Mutations in a minibinder against a PqqD family protein

The starting design is a helical minibinder of 86 residues that lies across the strands of its target, a PqqD family protein from Bacillota. Every structure and effect on binding described here is computed rather than measured.

Target sequence: MLYDKEIPKLLNIKWRYEGEGEFIIYQHPITGMLDILNPVASIIFANCDGVNSVEDICSKIQSEYVDVDRDTINEDVCSFINYLIKEEILFLV

Starting design: MTKDERIRLIALAFLLISKEQLEYQAKNEGVDPKIIEERLKRVEEVKEEGKTMEPKDFLEESVKAANEVGATDGYFERIDEAFKKV

Backbone model:
Amino acid sequence: MLYDKEIPKLLNIKWRYEGEGEFIIYQHPITGMLDILNPVASIIFANCDGVNSVEDICSKIQSEYVDVDRDTINEDVCSFINYLIKEEILFLV
Amino acid sequence: MTKDERIRLIALAFLLISKEQLEYQAKNEGVDPKIIEERLKRVEEVKEEGKTMEPKDFLEESVKAANEVGATDGYFERIDEAFKKV
């Protein structure tokens, strides 16, 4: 769905790492709802900074999950980024 | 403190803040007393059940309870403040 060179960027969102960097908690800026992200989603979220491309994010996840198929990583990254776009809290630069 | 202890403290902070918000709503916003009672009961249930939950499960239930209260503005700032004392 997304091209490897796309560069995602989160809007100004309140979030923090917890569990010694294991996961993120964030607050949706429109609804105020709080959500907890699993470790992979947390890596994606934290790296949607307007600098890292989809390819960069996939590579960062791959370095943590050496035995996981790259196409699976790419699908998860793109699925979560598309979710954040639908939530209106992320755009592509 | 350990990772698990920190997570439990965050969960407890969500529950405490939720209780305070519900008490504020009861006194100041005219929220139906039956709704307040139900949500306070939920907060107490999560607090009690959390004693035997895994830390992350306790946190998830505490966040769900806080979201049901609906007025989550300032929660992050209040949690940060609480953790300066730990």

The binder's helix 3 lays Leu59 and Val63 on a hydrophobic patch formed by the target's Phe23, Leu34 and Ile36. Helix 1 reaches the same patch and the acidic stretch from target Glu18 to Glu22. Helix 4 rests Phe76 against target residues including Trp15, Arg16 and Tyr26, with salt bridges alongside. This design is the first baseline, and any variant that improves on the baseline replaces it.

Val63 in the binder's helix 3 packs against target Leu34 and Ile36. What does V63W do? The variant is a far poorer predicted binder, with no reliable placement on the target. The large indole ring probably cannot fit where valine sits between helix and strand.

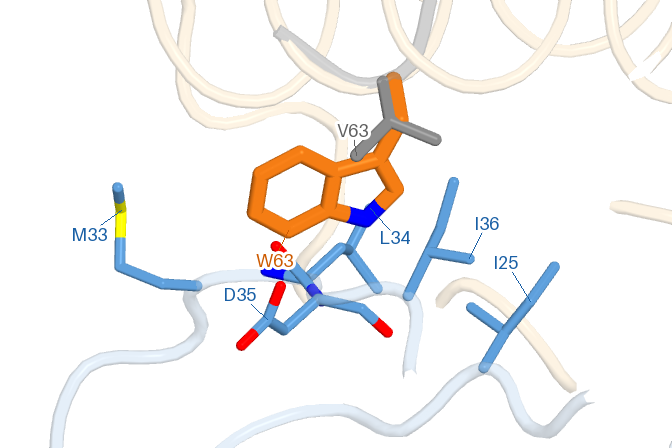
V63W is overlaid on the baseline pose near target Leu34 and Ile36, with the old side chain gray, the new one orange and target residues blue. These views use one predicted model apiece and draw its polar contacts as dashes; only those that persist from model to model count as bonds in the text.

In helix 1, the binder's Ile7 rests on target Phe23. How does I7V fare? The predicted effect is neutral, and the baseline stays. Valine only grazes target Gly19 and Phe23, suggesting that the packing supplied by isoleucine's extra carbon matters little.

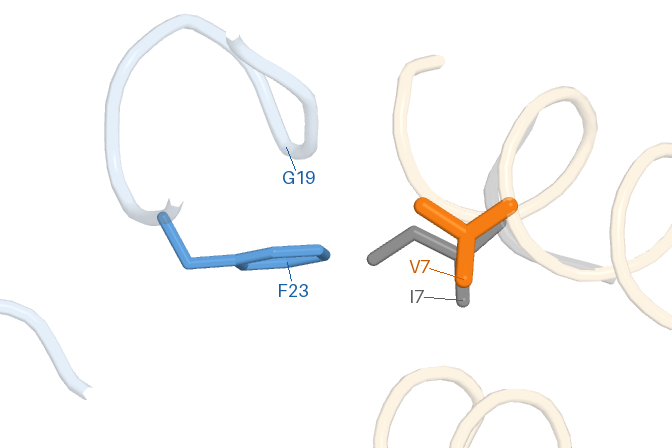
I7V is shown beside target Gly19 and Phe23.

The binder's Arg6, in helix 1, forms a salt bridge with target Glu18, while its Leu59 lies against target Phe23 and Ile36. What follows from R6V with L59K? The predicted effect is strongly negative, and the bound arrangement becomes uncertain. Losing a charge pair and placing a charge on a hydrophobic patch could each hurt, but their shares cannot be separated.

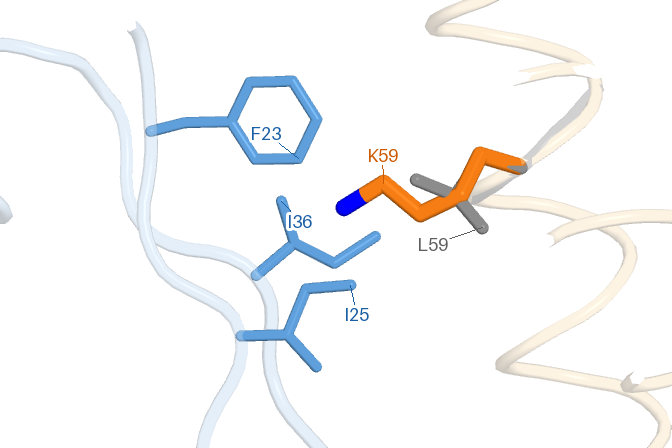
L59K is overlaid on the baseline pose near target Phe23, Ile25 and Ile36.

Asn67 in the binder's helix 3 touches target Met33 and Leu34 and hydrogen bonds to the latter's backbone. Its Ile79, in helix 4, just reaches target Arg16. What happens with N67Y and I79D? This is a much poorer predicted binder, without a dependable pose. Tyrosine may be too bulky to replace the amide's backbone bond, though the new aspartate could also disturb helix packing.

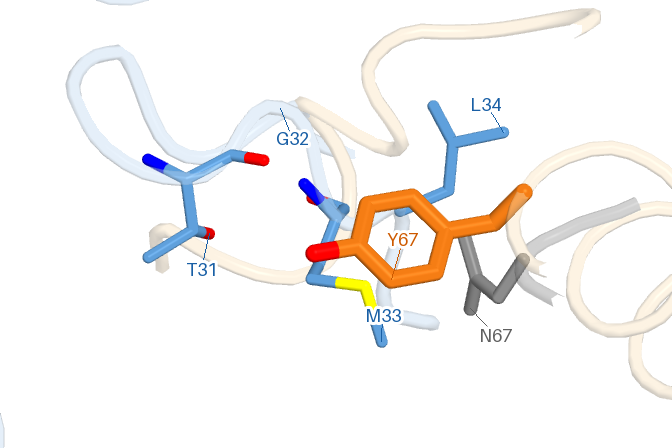
N67Y is overlaid on the baseline pose beside target Gly32, Met33 and Leu34.

What does L59D do alone, replacing the binder leucine that covers target Phe23 and Ile36? Its predicted effect is large and negative. No trustworthy pose emerges, plausibly because burying a carboxylate against these nonpolar side chains strips away its water and offers nothing in return.

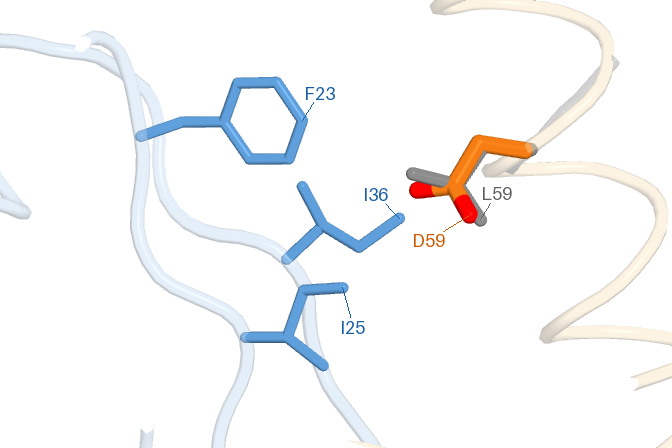
L59D is overlaid on the baseline pose with target Phe23, Ile25 and Ile36.

The binder's Asn67 bonds to the backbone of target Leu34, and its loop residue Asp73 brushes target Gln27. How do N67Q and D73L compare with the baseline? They give a far poorer predicted binder whose position is unresolved. Glutamine keeps the amide, but its extra length may spoil the hydrogen bond. Leucine might also alter the loop.

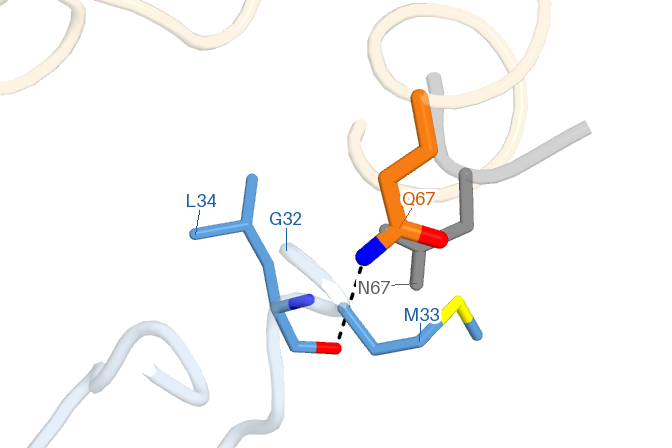
N67Q appears with target Gly32, Met33 and Leu34.

What if L59I, at the binder's contact with target Phe23 and Ile36, accompanies N67L, at its contact with target Met33 and Leu34? The predicted effect is strongly negative, leaving no credible pose. Leucine's side chain cannot hydrogen bond as asparagine's does, and isoleucine branches closer to the backbone than the residue it replaces. This variant alone cannot tell which matters.

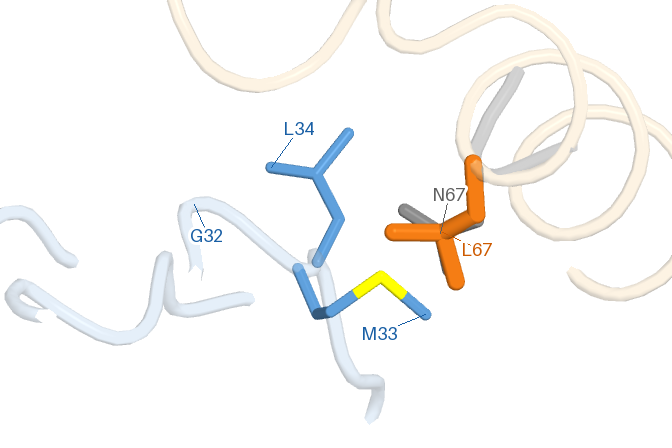
N67L is overlaid on the baseline pose near target Gly32, Met33 and Leu34.

Glu60 in the binder's helix 3 lightly touches target Ile36. What is the effect of E60Q? The variant is a better predicted binder and becomes the baseline. Glutamine makes the same faint contact, so contacts do not explain the gain. A neutral amide may be easier to accommodate beside the hydrophobic patch.

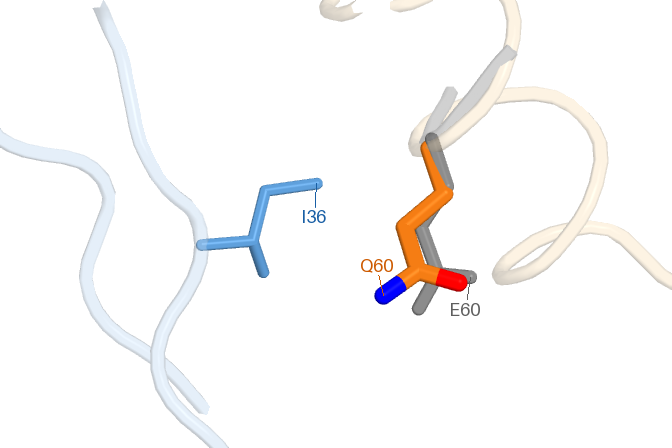
E60Q is shown next to target Ile36.

How does I7Q fare, changing the binder isoleucine that leans on target Phe23? It yields a much poorer predicted binder that cannot be placed reliably. Lost hydrophobic character is a possible cause, but valine gives up most of this contact harmlessly, so lost packing alone is an unlikely explanation.

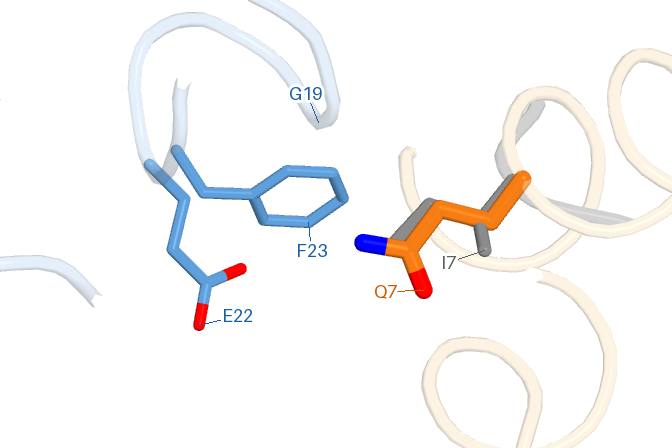
I7Q appears among target Gly19, Glu22 and Phe23.

The binder's Lys56, in helix 3, touches target Phe23 in the starting design but has no consistent partner in the current baseline. What does K56W do? The predicted effect is positive, and the mutation is carried forward. Tryptophan spreads across target Phe23, Ile36, Leu37 and Asn38, probably helping by covering more of the hydrophobic patch and its rim. Elsewhere, binder Arg6 gains contact with target Gly19, while binder Ile10 and Val63 lose their packing against target Glu18 and Ile36, respectively.

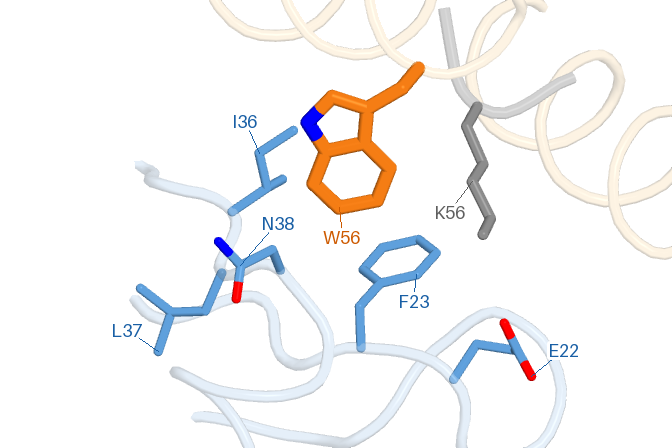
K56W is shown with target Phe23, Ile36, Leu37 and Asn38.

The binder's Arg6 now lies along the target's loop at Gly19 and Glu20, forming a salt bridge with the latter. What comes of R6K? The variant is a poorer predicted binder. Lysine keeps the charge but only skims both residues, which suggests that arginine's reach and broad guanidinium group matter here.

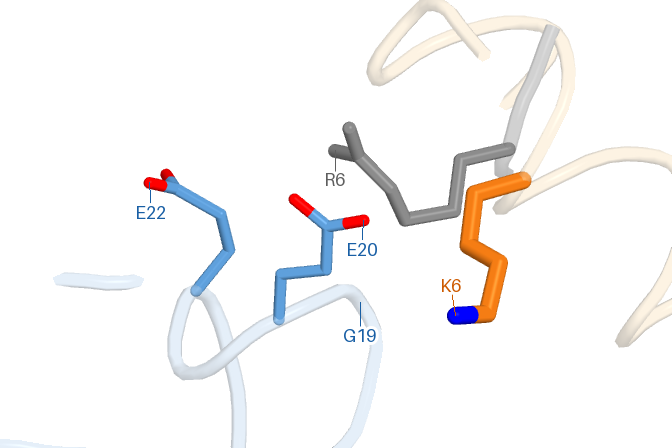
R6K appears beside target Gly19, Glu20 and Glu22.

Ile10 in the binder's helix 1 now contacts target Phe23, while its Phe83, in helix 4, has no regular target partner. What do I10V and F83L do together? They make a better predicted binder, and both enter the baseline. Val10 keeps the Phe23 contact, and Leu83 just reaches target Glu18. Smaller side chains may let the helices settle more comfortably, but the contacts change little and neither mutation can be credited alone.

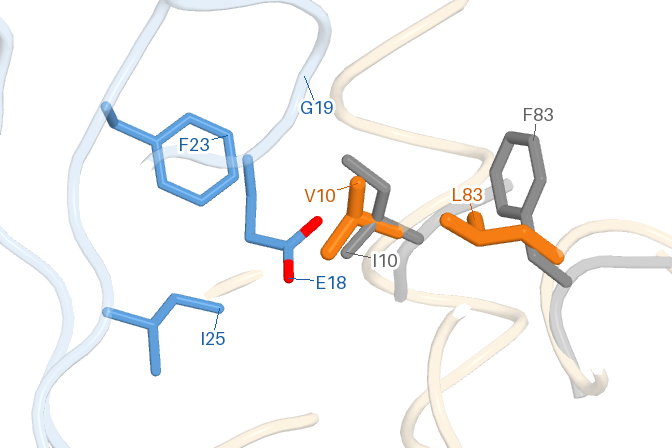
I10V and F83L are shown with target Glu18, Gly19, Phe23 and Ile25.

The binder's Phe14, in helix 1, packs against target Ile25 and Leu34, and its Asp80, in helix 4, forms a salt bridge with target Arg16. What happens with F14D and D80S? The predicted effect is negative. Asp14 has no lasting target contact, and Ser80 only brushes Arg16. Other contacts shift too, with binder Arg6 losing its salt bridge to target Glu20 and binder Tyr75 its hydrogen bond to target Glu18. Either the charge near a nonpolar surface or the lost polar pairings could be responsible.

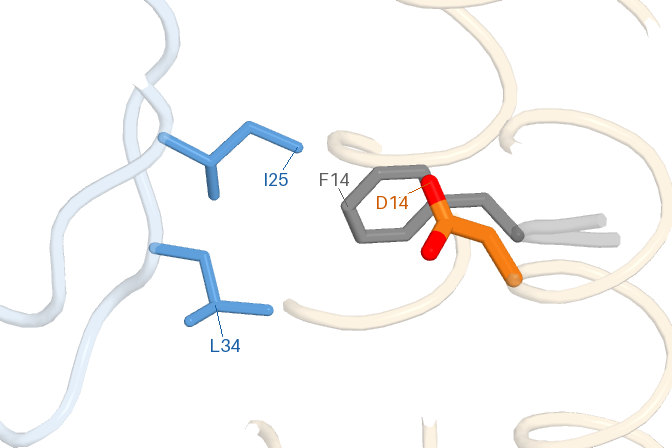
F14D appears with target Ile25 and Leu34.

Lys3 in the binder's helix 1 touches target Glu22, and its Trp56 covers target Phe23 and Ile36 through Asn38. How does K3E with W56D fare? The result is a far poorer predicted binder. Asp56 retains only Phe23, while Glu3 lies against target Gly19 and Glu20, and binder Arg6 loses its hold on that loop. Removing the broad ring and bringing an acid to an acidic loop are both plausible causes.

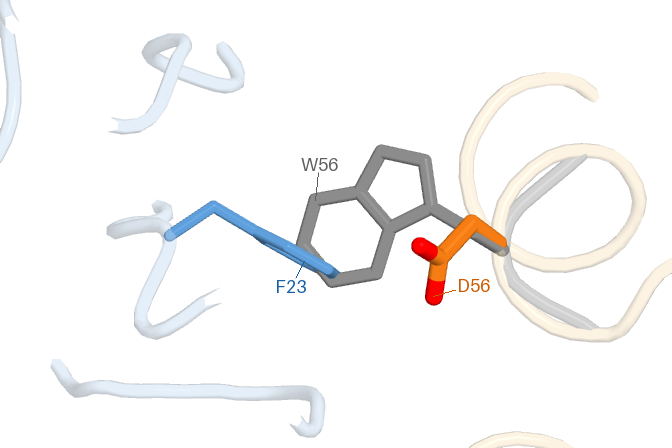
W56D is shown near target Phe23, with the baseline binder overlaid on the variant's pose.

The binder's Ile7 now only grazes target Phe23, while its Phe14 sits on target Ile25 and Leu34. What is the effect of I7E with F14I? The predicted effect is positive, and both mutations are kept. Glu7 lightly touches Phe23 and Ile14 lightly touches Ile25, which hardly explains the gain. The binder may sit differently, since its Val10 gains packing against target Glu18 and its Ile79 against target Arg16. Glutamate's acceptance also shows that the I7Q result is no general ban on polar residues there.

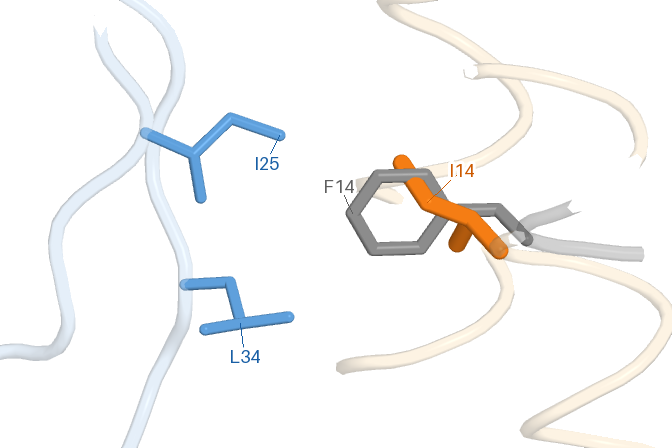
F14I is shown beside target Ile25 and Leu34.

What does L59I do by itself, where the binder's leucine still meets target Phe23 and Ile36? Predicted binding is about the same, so the baseline keeps leucine. Isoleucine preserves both contacts, consistent with a need for a nonpolar side chain of this size. That points toward N67L as the trouble in the earlier pair, although the baseline has since changed.

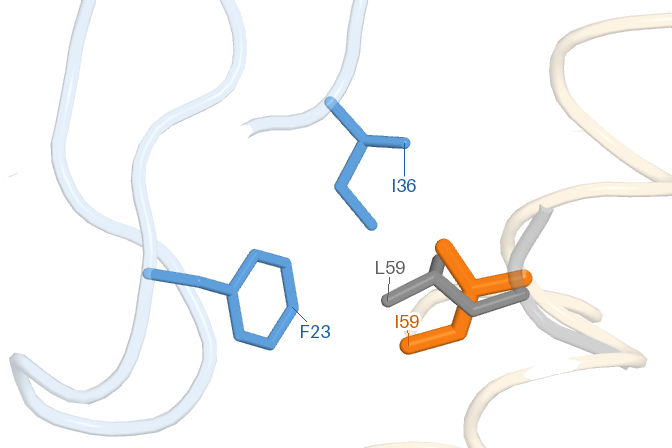
L59I appears with target Phe23 and Ile36.

The binder's Trp56 spans target Phe23 and Ile36 through Asn38, and its loop residue Thr72 touches target Leu34 and hydrogen bonds to the backbone of target Gly32. What follows from W56I with T72V? The predicted effect is strongly negative. Ile56 reaches only Phe23, and Val72 bonds through its backbone to target Gln27 but lacks a hydroxyl for Gly32. Helix 1 contacts also rearrange. Reduced coverage and the missing hydroxyl may both contribute.

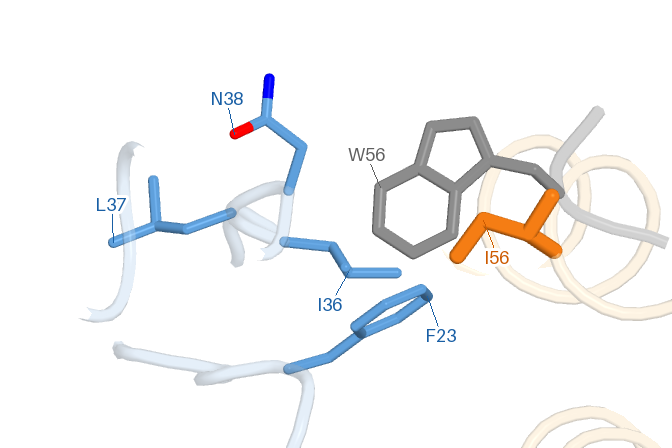
W56I is shown with target Phe23, Ile36, Leu37 and Asn38.

The best design overall carries I7E, I10V, F14I, K56W, E60Q and F83L. It is a far better predicted binder than the start, and its interface is modelled with confidence.

Final design: MTKDERERLVALAILLISKEQLEYQAKNEGVDPKIIEERLKRVEEVKEEGKTMEPWDFLQESVKAANEVGATDGYFERIDEALKKV

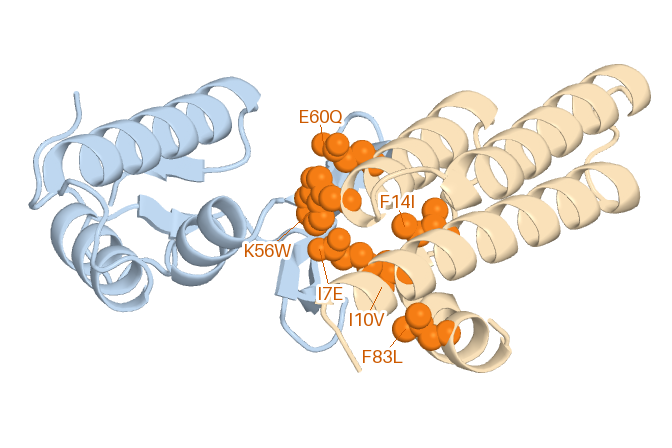
The final complex has the target in pale blue and the binder in pale orange, with side chains that differ from the start as orange spheres.

Against this target, the predictions favor a helix that covers the patch at Phe23, Leu34 and Ile36 with well-fitted nonpolar side chains. On the binder, that means tryptophan at 56, leucine or isoleucine at 59 and a compact valine at 63, with neutral glutamine beside them at 60. Arginine is preferred to lysine at binder position 6, facing the target's acidic loop.

The favored designs also keep binder Asn67 and Thr72 for hydrogen bonds to the target backbone, and Asp80 for its salt bridge to target Arg16, though the evidence comes from paired mutations. The binder's Tyr75 and Phe76 supply aromatic packing but are never varied. Smaller nonpolar residues suit binder positions 10, 14 and 83 in the combinations tried, while position 7 follows no simple rule. The predictions argue against charge at 59 and great bulk at 63 and, less directly, against shrinking the side chain at 56 or replacing Asn67.